Scientist: An isoleucine wedged between two prolines marks this site on the WYL domain-containing protein from Actinoplanes. The binder is a nanobody, numbered sequentially rather than by an antibody scheme.

Target: MRRGVGEATWRYRARVVVEAPADHVRSRLPIPVDVEELGEQRCAFSPGSDHPEMLALYPGMLGADFTVAGAPEVVAVLDRLADRYRRASDASHGRL

Starting nanobody: QVQLQESGGGLVQAGGSLRLSCAASGRAFIFLDLGWYRQAPGKERELVATINPFGSTNYADSVRGRFTIARDNAKNTVYLQMNSLNPEDTAVYYCNAILPHISRPEYYDYWGQGTQVTVSS

Here is the predicted structure of the unmutated complex.
Amino acid sequence: MRRGVGEATWRYRARVVVEAPADHVRSRLPIPVDVEELGEQRCAFSPGSDHPEMLALYPGMLGADFTVAGAPEVVAVLDRLADRYRRASDASHGRL
Amino acid sequence: QVQLQESGGGLVQAGGSLRLSCAASGRAFIFLDLGWYRQAPGKERELVATINPFGSTNYADSVRGRFTIARDNAKNTVYLQMNSLNPEDTAVYYCNAILPHISRPEYYDYWGQGTQVTVSS
């Protein structure tokens, strides 16, 4: 098997501020990431992708509160996900 | 790192079917862009099919309608179902995975060793 390193161009970027230590982010994301420390319980990373859904997926995996800046397409994805989770929760209460 | 292992190749009569499998190692499978490529003797490697993390697919014109790519995230496996095979499909088929860097506009690509598909007339 051969591993190569290529160059990519992203259509979307965001800045994600996470209410958790930087090592929390590094340990939860199983793929390469650069993380900026903002304090003992706060950090940031700046993901990019051609797919805004990926930029919601990355912070969605962290189990910590976060905010997203500079990416209206990502905020739109987050709005859709919130609605979907609300529907799932409502539907699941009848099956508990 | 990602390691890829193909299986399911072999000899088949024209009009027949085969299913290729590619098992991927590691915990990053759900992030991978996955694909199948093929290379016939004396020709360049060519794209056959791709599937992204969200299930969106793309196919080469020469295989559209006959081949189906699918991913099973629970088994860390990508498949290529090949129907209505003809001798021009004879090639070594390679599994490919692309892993993005989250923070930099870079990617890493990984290739399997390939599996031979031979379609007899």

Colleague: That is the target's Ile31. All structures and outcomes here are model predictions, untested by experiment. Mutations are always in the binder, and the residues they touch are the target's. Each variant is compared with the baseline, the best design so far.

Scientist: What does R27A+F31M do in CDR1? Binder Arg27 grazes Pro30, while binder Phe31 rests on Pro30, Ile31, Leu57, Tyr58 and Met61.

Colleague: It ranks far worse, with no reliable placement on the target. Flexible methionine may cover that hydrophobic patch less well than a ring, though the lost arginine could also matter.

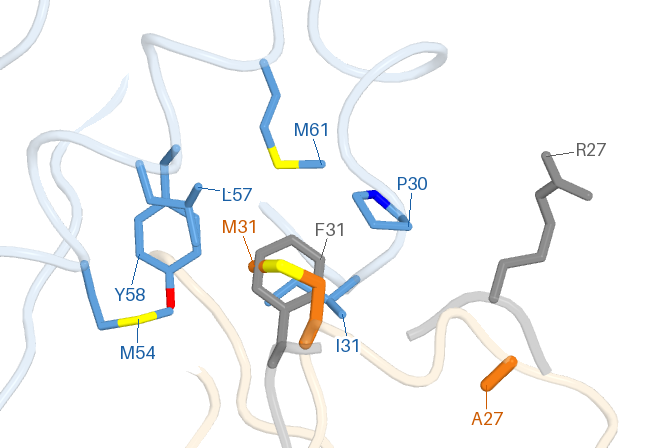
F31M and R27A near target Pro30, Ile31 and Tyr58, with old side chains gray, new ones orange and target residues blue. In every panel, a dashed line is a polar contact in that particular model; the description keeps to bonds found in a majority of the models.

Scientist: And S103N+R104N+Y110K in CDR3? Binder Ser103 hydrogen-bonds to Asp34's backbone, Arg104 forms a salt bridge with Asp34, and Tyr110 lies against Met1 and Arg3.

Colleague: This is a much poorer predicted binder, without a trustworthy pose. Asparagine cannot keep the salt bridge, and lysine may be repelled by the target's arginine-rich N-terminus.

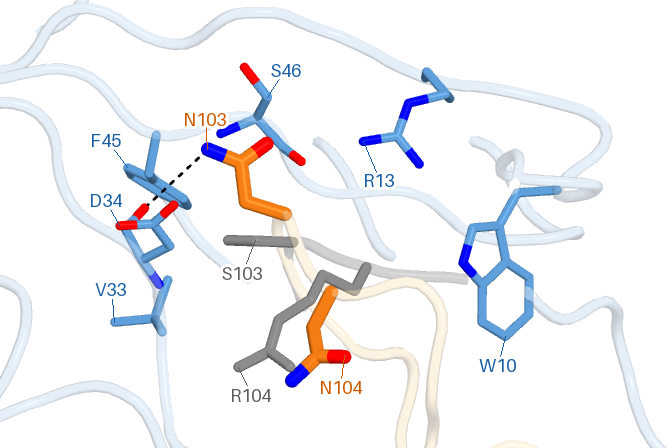
S103N and R104N near target Val33, Asp34 and Ser46.

Scientist: How about L99H+I102V+Y108F? Binder Leu99 touches Ile31, and Tyr108 touches Arg3, Val5 and Pro32. Binder Ile102 sits among Leu29, Ile31, Val33, Phe45, Pro47 and Tyr58, with backbone hydrogen bonds to Pro32 and Gly48.

Colleague: The modelled interface improves, and this becomes the baseline. Binder His99 and Phe108 keep their predecessors' partners. Val102 keeps the backbone bonds, trading contact with Leu29 for Pro32. Binder Ile30 gains Met61 and Pro100 gains Ile31, so the loops may settle more snugly, though no single mutation can claim the credit.

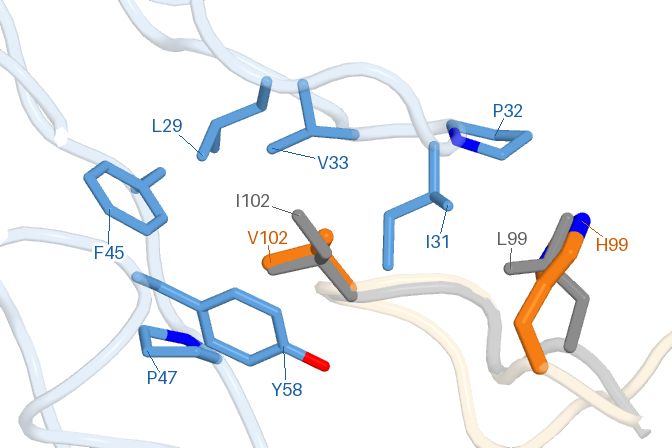
I102V and L99H near target Ile31, Pro32 and Phe45.

Scientist: What about V102I+S103E+F108Y? Binder Val102 fills that hydrophobic pocket, Ser103 bonds to Arg13 and Asp34's backbone, and Phe108 covers Arg3, Val5 and Pro32.

Colleague: It is expected to be a far weaker binder, and its position is uncertain. Two mutations restore starting residues, so suspicion falls on the glutamate, a negative charge beside target Asp34.

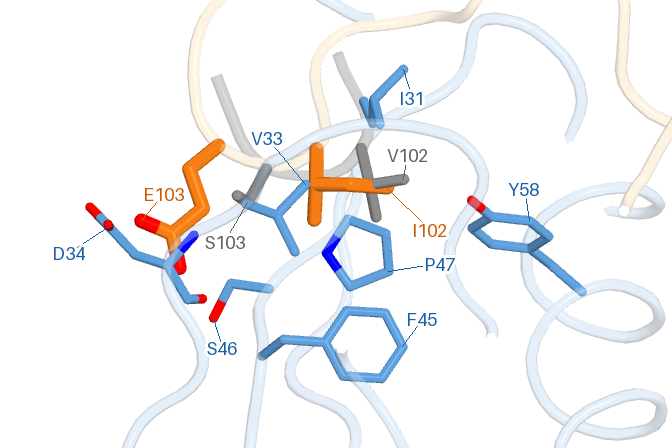
V102I and S103E near target Val33, Asp34 and Phe45.

Scientist: Take F31K+D109T. Binder Phe31's patch now includes Met54, and Asp109 hydrogen-bonds to Gly4's backbone.

Colleague: The ranking drops steeply, and no dependable pose emerges. Burying lysine's charge among hydrophobic residues is probably costly, and threonine may miss the hydrogen bond.

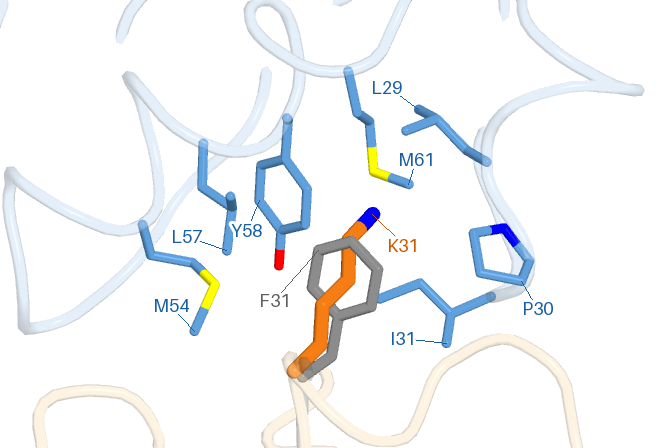
F31K laid onto the earlier design's pose, near target Ile31, Leu57 and Tyr58.

Scientist: And F31L+P53F+H101E? Binder Phe31 covers the same patch, Pro53 in CDR2 touches Met54, and His101 rests on Pro32 and Val33.

Colleague: It is predicted to bind much more weakly, with no convincing complex. Leucine offers less surface, phenylalanine may crowd target Met54, and glutamate suits nonpolar neighbours poorly. Any of these could be responsible.

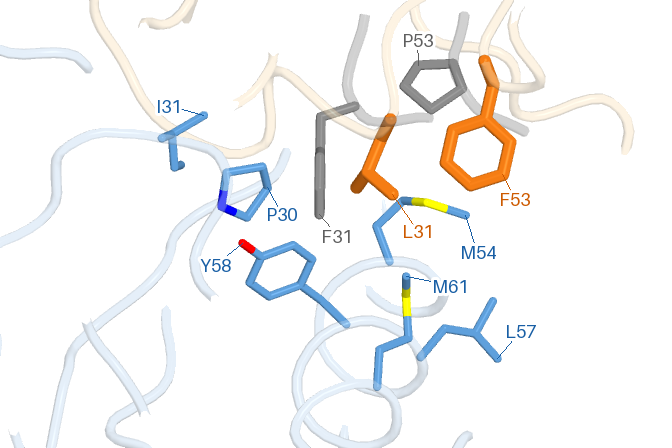
F31L and P53F near target Met54, Leu57 and Tyr58.

Scientist: What happens with H99L+S103N? Binder His99 touches Ile31, and Ser103 bonds to Arg13 and Asp34's backbone.

Colleague: It ranks worse. Binder Asn103 keeps serine's contacts and Leu99 adds Pro32, but Pro100 loses Ile31. That may reflect a shifted loop, though the contacts explain little.

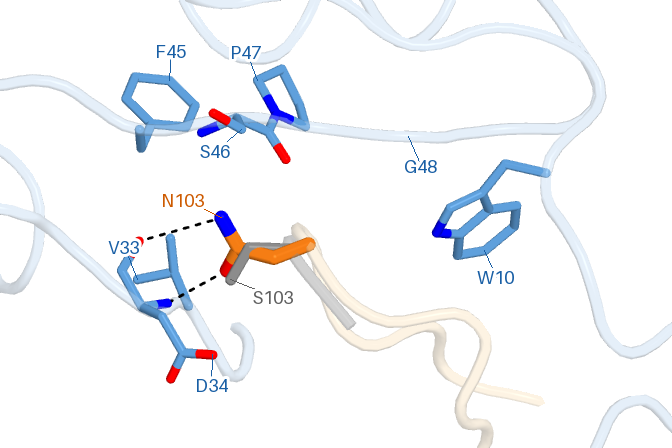
S103N near target Trp10, Asp34 and Ser46.

Scientist: How does F31E+F54W+Y110S fare? Binder Phe31 sits on the hydrophobic patch, Phe54 meets His51, Glu53 and Met54, and Tyr110 only brushes Arg2 and Arg3.

Colleague: The modelled interface deteriorates badly, leaving no credible pose. A carboxylate on the hydrophobic patch is a likely cause, although tryptophan's bulk could contribute.

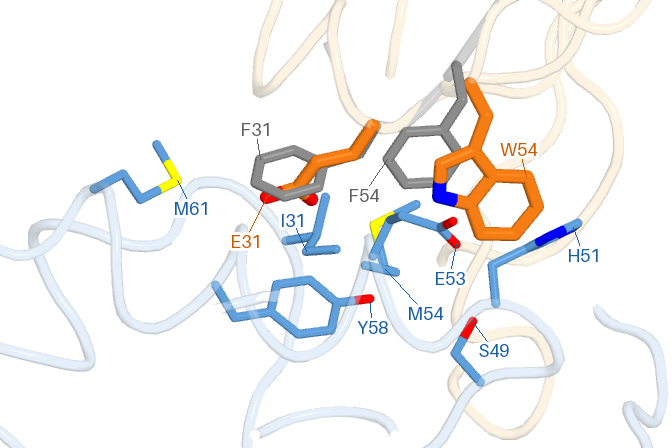
F31E and F54W laid onto the earlier design's pose, near target Glu53, Met54 and Tyr58.

Scientist: Consider Y107W+F108I+Y110R. Binder Tyr107 pairs backbone to backbone with Gly6, Phe108 covers Arg3, Val5 and Pro32, and Tyr110 skims Arg2 and Arg3.

Colleague: That gives a far poorer predicted binder, which cannot be placed reliably. Isoleucine lacks a flat face for target Pro32, and the new arginine may repel the target's own.

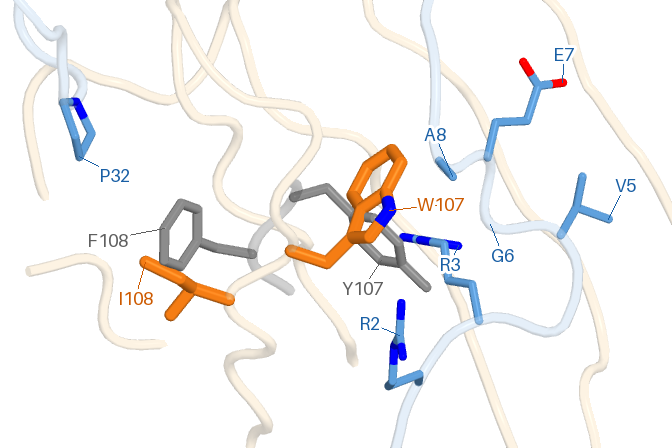
Y107W and F108I near target Arg3, Gly6 and Pro32.

Scientist: And V102I+Y107L+Y110A? Binder Val102 occupies the pocket, Tyr107 has its backbone bond to Gly6, and Tyr110 is barely engaged.

Colleague: It is expected to be a weaker binder. Binder Ile102 adds Leu29 and His99 adds Pro32, but Leu107 merely touches Gly4, Ala110 has no steady partner, and Pro53 leaves Met54. Losing the Gly6 bond may loosen the hold on the target's N-terminal stretch.

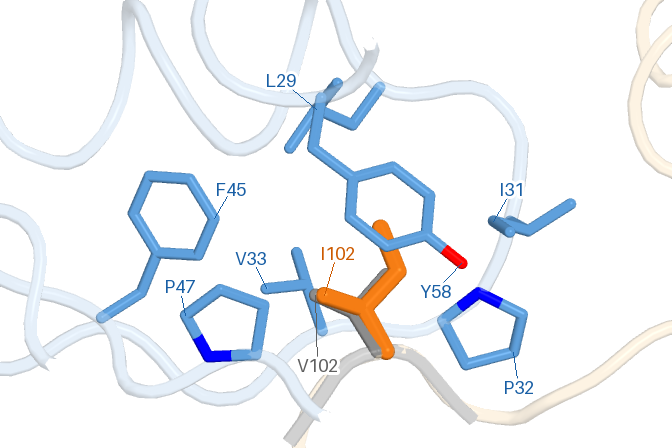
V102I near target Leu29, Ile31 and Phe45.

Scientist: What about R104L+P105D? Binder Arg104 pairs with Asp34, while Pro105 rests on Ala8 and Trp10 and has a backbone bond to Ala8.

Colleague: It ranks much worse, with the pose unresolved. Leucine forfeits the salt bridge, and aspartate probably both relaxes the loop and sits poorly against target Trp10.

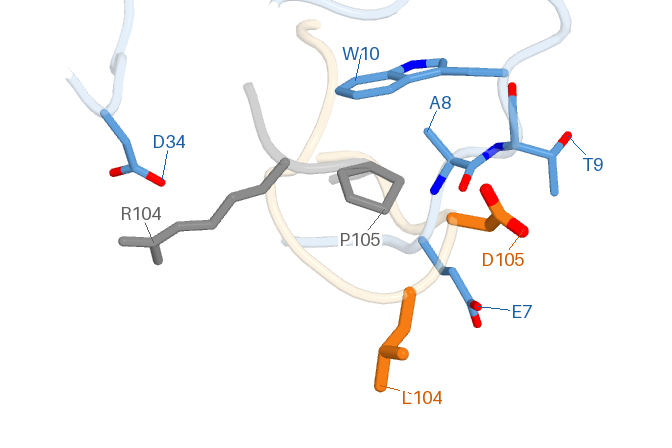
P105D and R104L laid onto the earlier design's pose, near target Ala8, Trp10 and Asp34.

Scientist: Suppose we combine H99L+V102I+S103N. Binder His99 touches Ile31, Val102 fills the pocket, and Ser103 bonds to Arg13 and Asp34.

Colleague: It is predicted to bind far more weakly. Binder Leu99 keeps Ile31, but Pro100 loses it. Ile102 reaches Leu29, and Asn103 exchanges Arg13 for bonds to Trp10 and Ser46. Only V102I separates this from the milder H99L+S103N, so valine is favored in this setting, perhaps because an extra carbon displaces the loop.

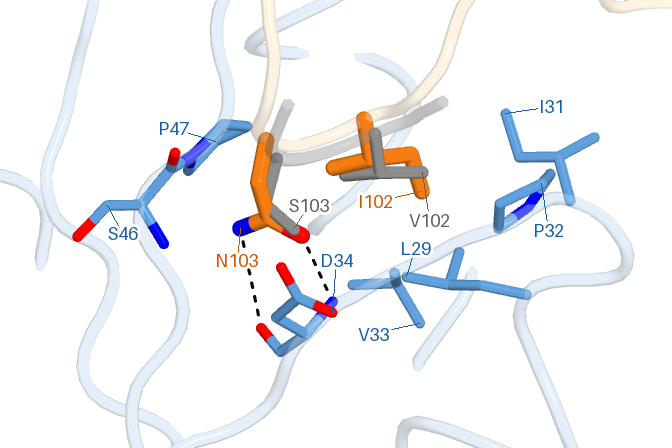
V102I and S103N near target Leu29, Asp34 and Ser46.

Scientist: And V102I+P105V? Binder Val102 is in the pocket, and Pro105 contacts Ala8 and Trp10.

Colleague: The modelled interface deteriorates sharply. Binder Val105 retains the packing but not the backbone bond to Ala8. Ile102 adds Leu29, and His99, Tyr107 and Phe108 also gain contacts, while binder Ile30 and Pro53 let go of Met61 and Met54. Proline's hold on the loop's shape may matter more than added contacts.

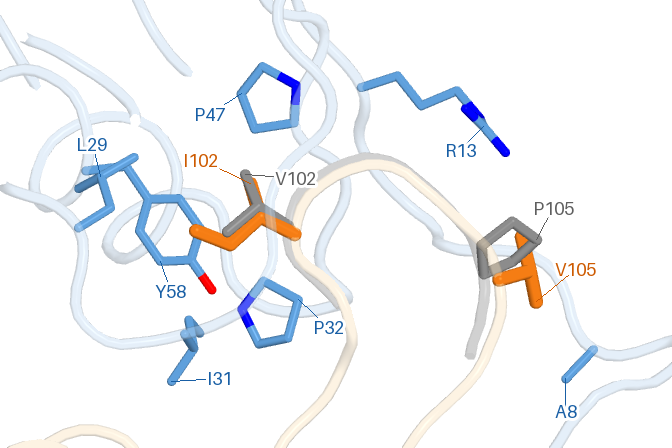
V102I and P105V near target Ala8, Ile31 and Pro47.

Scientist: What does F54G+S103T do? Binder Phe54 lies against His51, Glu53 and Met54, and Ser103 bonds to Arg13 and Asp34's backbone.

Colleague: It is a better predicted binder and becomes the baseline. Binder Thr103 drops Arg13, but bonds to Asp34's side chain as well as its backbone, and nestles against Phe45 and Ser46. Gly54 has no steady contact, and binder Ile30 and Pro53 lose Met61 and Met54. Threonine's hydroxyl and methyl plausibly suit this partly polar spot, though removing the ring could help too.

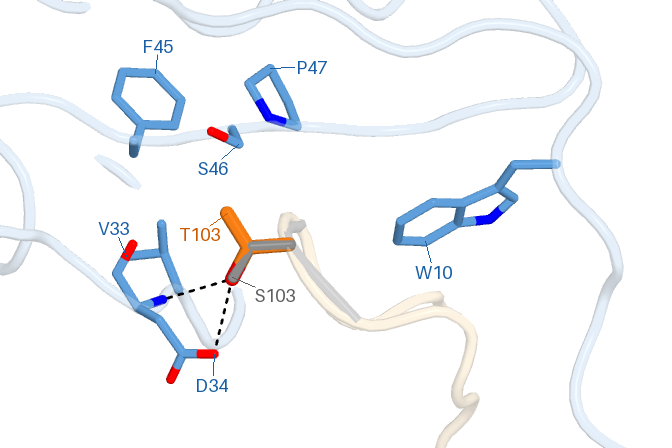
S103T near target Asp34, Phe45 and Ser46.

Scientist: How about V102I+T103N+F108Y? Binder Val102 holds the pocket, Thr103 grips Asp34, and Phe108 now touches Arg2, Arg3 and Pro32.

Colleague: The ranking falls a long way, with no firm pose. This undoes several changes carried forward, and asparagine may not reproduce threonine's compact fit.

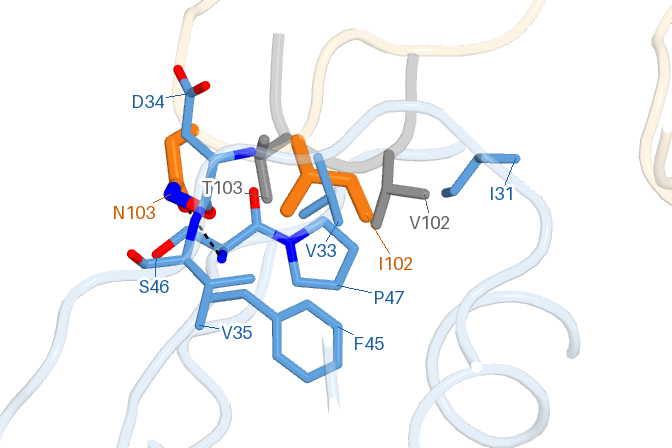
V102I and T103N near target Val33, Asp34 and Phe45.

Scientist: And H99W+H101Y+R104N? Binder His99 touches Ile31, His101 touches Pro32 and Val33, and Arg104 pairs with Asp34 while lying near the like-charged Arg3.

Colleague: Expect a much weaker binder, whose placement is doubtful. Larger rings may crowd the target's ridge around Pro32, and removing the repulsion also removes the salt bridge.

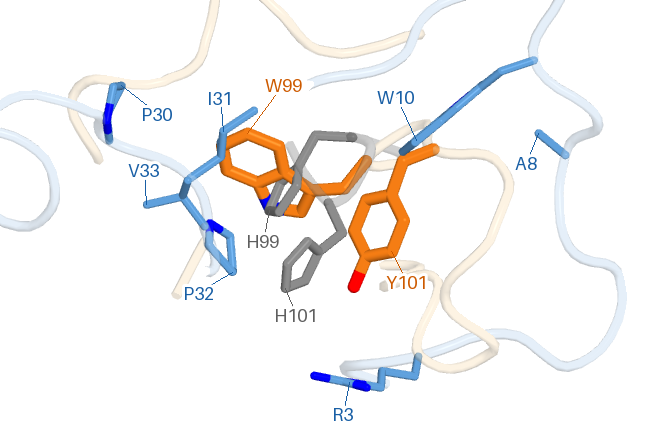
H101Y and H99W laid onto the earlier design's pose, near target Ile31, Pro32 and Val33.

Scientist: What of V102G+E106Y? Binder Val102 fills the pocket, and Glu106 forms a salt bridge with Arg3.

Colleague: It ranks far worse and finds no secure pose. Glycine would leave the pocket empty, and tyrosine cannot replace the charge pairing.

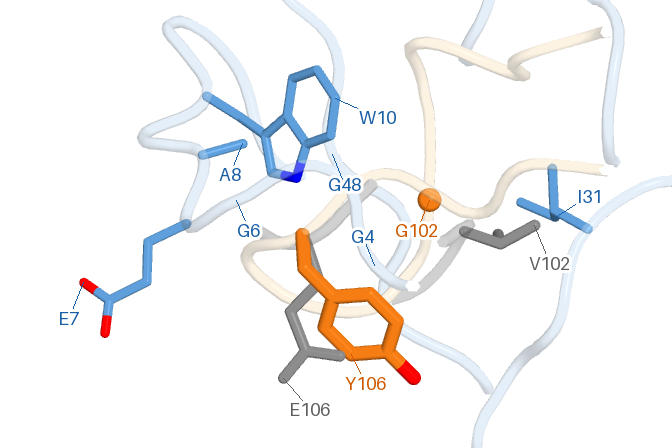
V102G and E106Y near target Gly6, Ile31 and Gly48.

Scientist: Take Y107D+F108N. Binder Tyr107 now has a backbone bond to Gly4 and rests on Gly6, while Phe108 covers Arg2, Arg3 and Pro32.

Colleague: This is a much poorer predicted binder, with no clear docking position. Small polar side chains probably cannot replace the rings' broad surfaces, even with target arginines nearby.

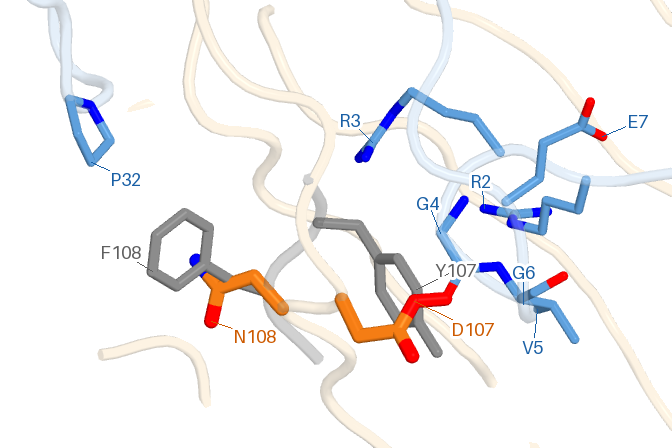
Y107D and F108N near target Arg3, Gly4 and Pro32.

Scientist: And P100K+D109L? Binder Pro100 leans on Ile31, and Asp109 just grazes Met1.

Colleague: It is predicted to bind far more weakly, and no pose can be trusted. Lysine may unsettle the loop while putting charge beside target Ile31, though leucine's share is unknown.

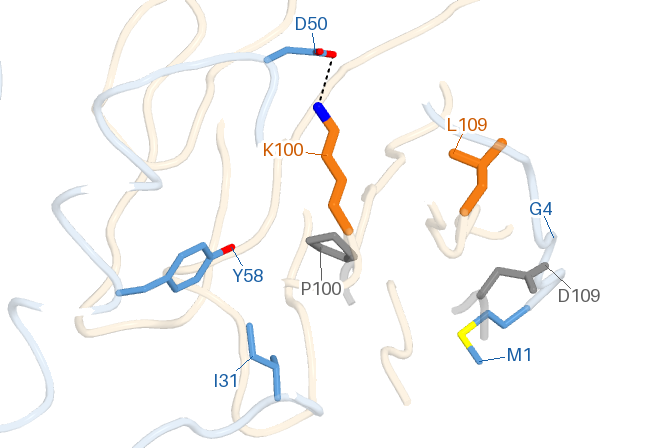
P100K and D109L laid onto the earlier design's pose, near target Met1, Gly4 and Ile31.

Scientist: Which design comes out best overall?

Colleague: The one carrying F54G+L99H+I102V+S103T+Y108F. It ranks far better than the start, and its interface is predicted with confidence.

Final nanobody: QVQLQESGGGLVQAGGSLRLSCAASGRAFIFLDLGWYRQAPGKERELVATINPGGSTNYADSVRGRFTIARDNAKNTVYLQMNSLNPEDTAVYYCNAIHPHVTRPEYFDYWGQGTQVTVSS

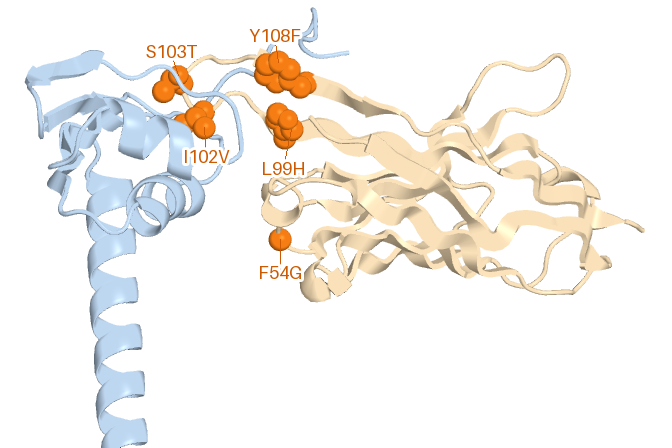
The whole final complex, with the target pale blue, the binder pale orange and side chains that differ from the start as orange spheres.

Scientist: So what does this target want from a binder?

Colleague: The predictions favor a CDR3 wrapped around the target's stretch from Ile31 to Asp34. At binder position 102 they favor a compact hydrophobic side chain, valine, with backbone bonds to Pro32 and Gly48. Binder His99, Pro100 and His101 line that ridge, while Thr103 offers a hydroxyl and Arg104 a positive charge to target Asp34. Binder Pro105 rests on Trp10, and Glu106 and the rings at 107 and 108 hold the target's N-terminal stretch. In CDR1, an aromatic Phe31 covers the hydrophobic patch around target Tyr58, whereas CDR2 contact appears dispensable.

The predictions disfavor charge on that patch, an acid beside target Asp34, an emptied pocket, and loss of the CDR3 prolines, rings or salt bridges. Since mutations come in groups, these preferences are mostly inferences about individual positions.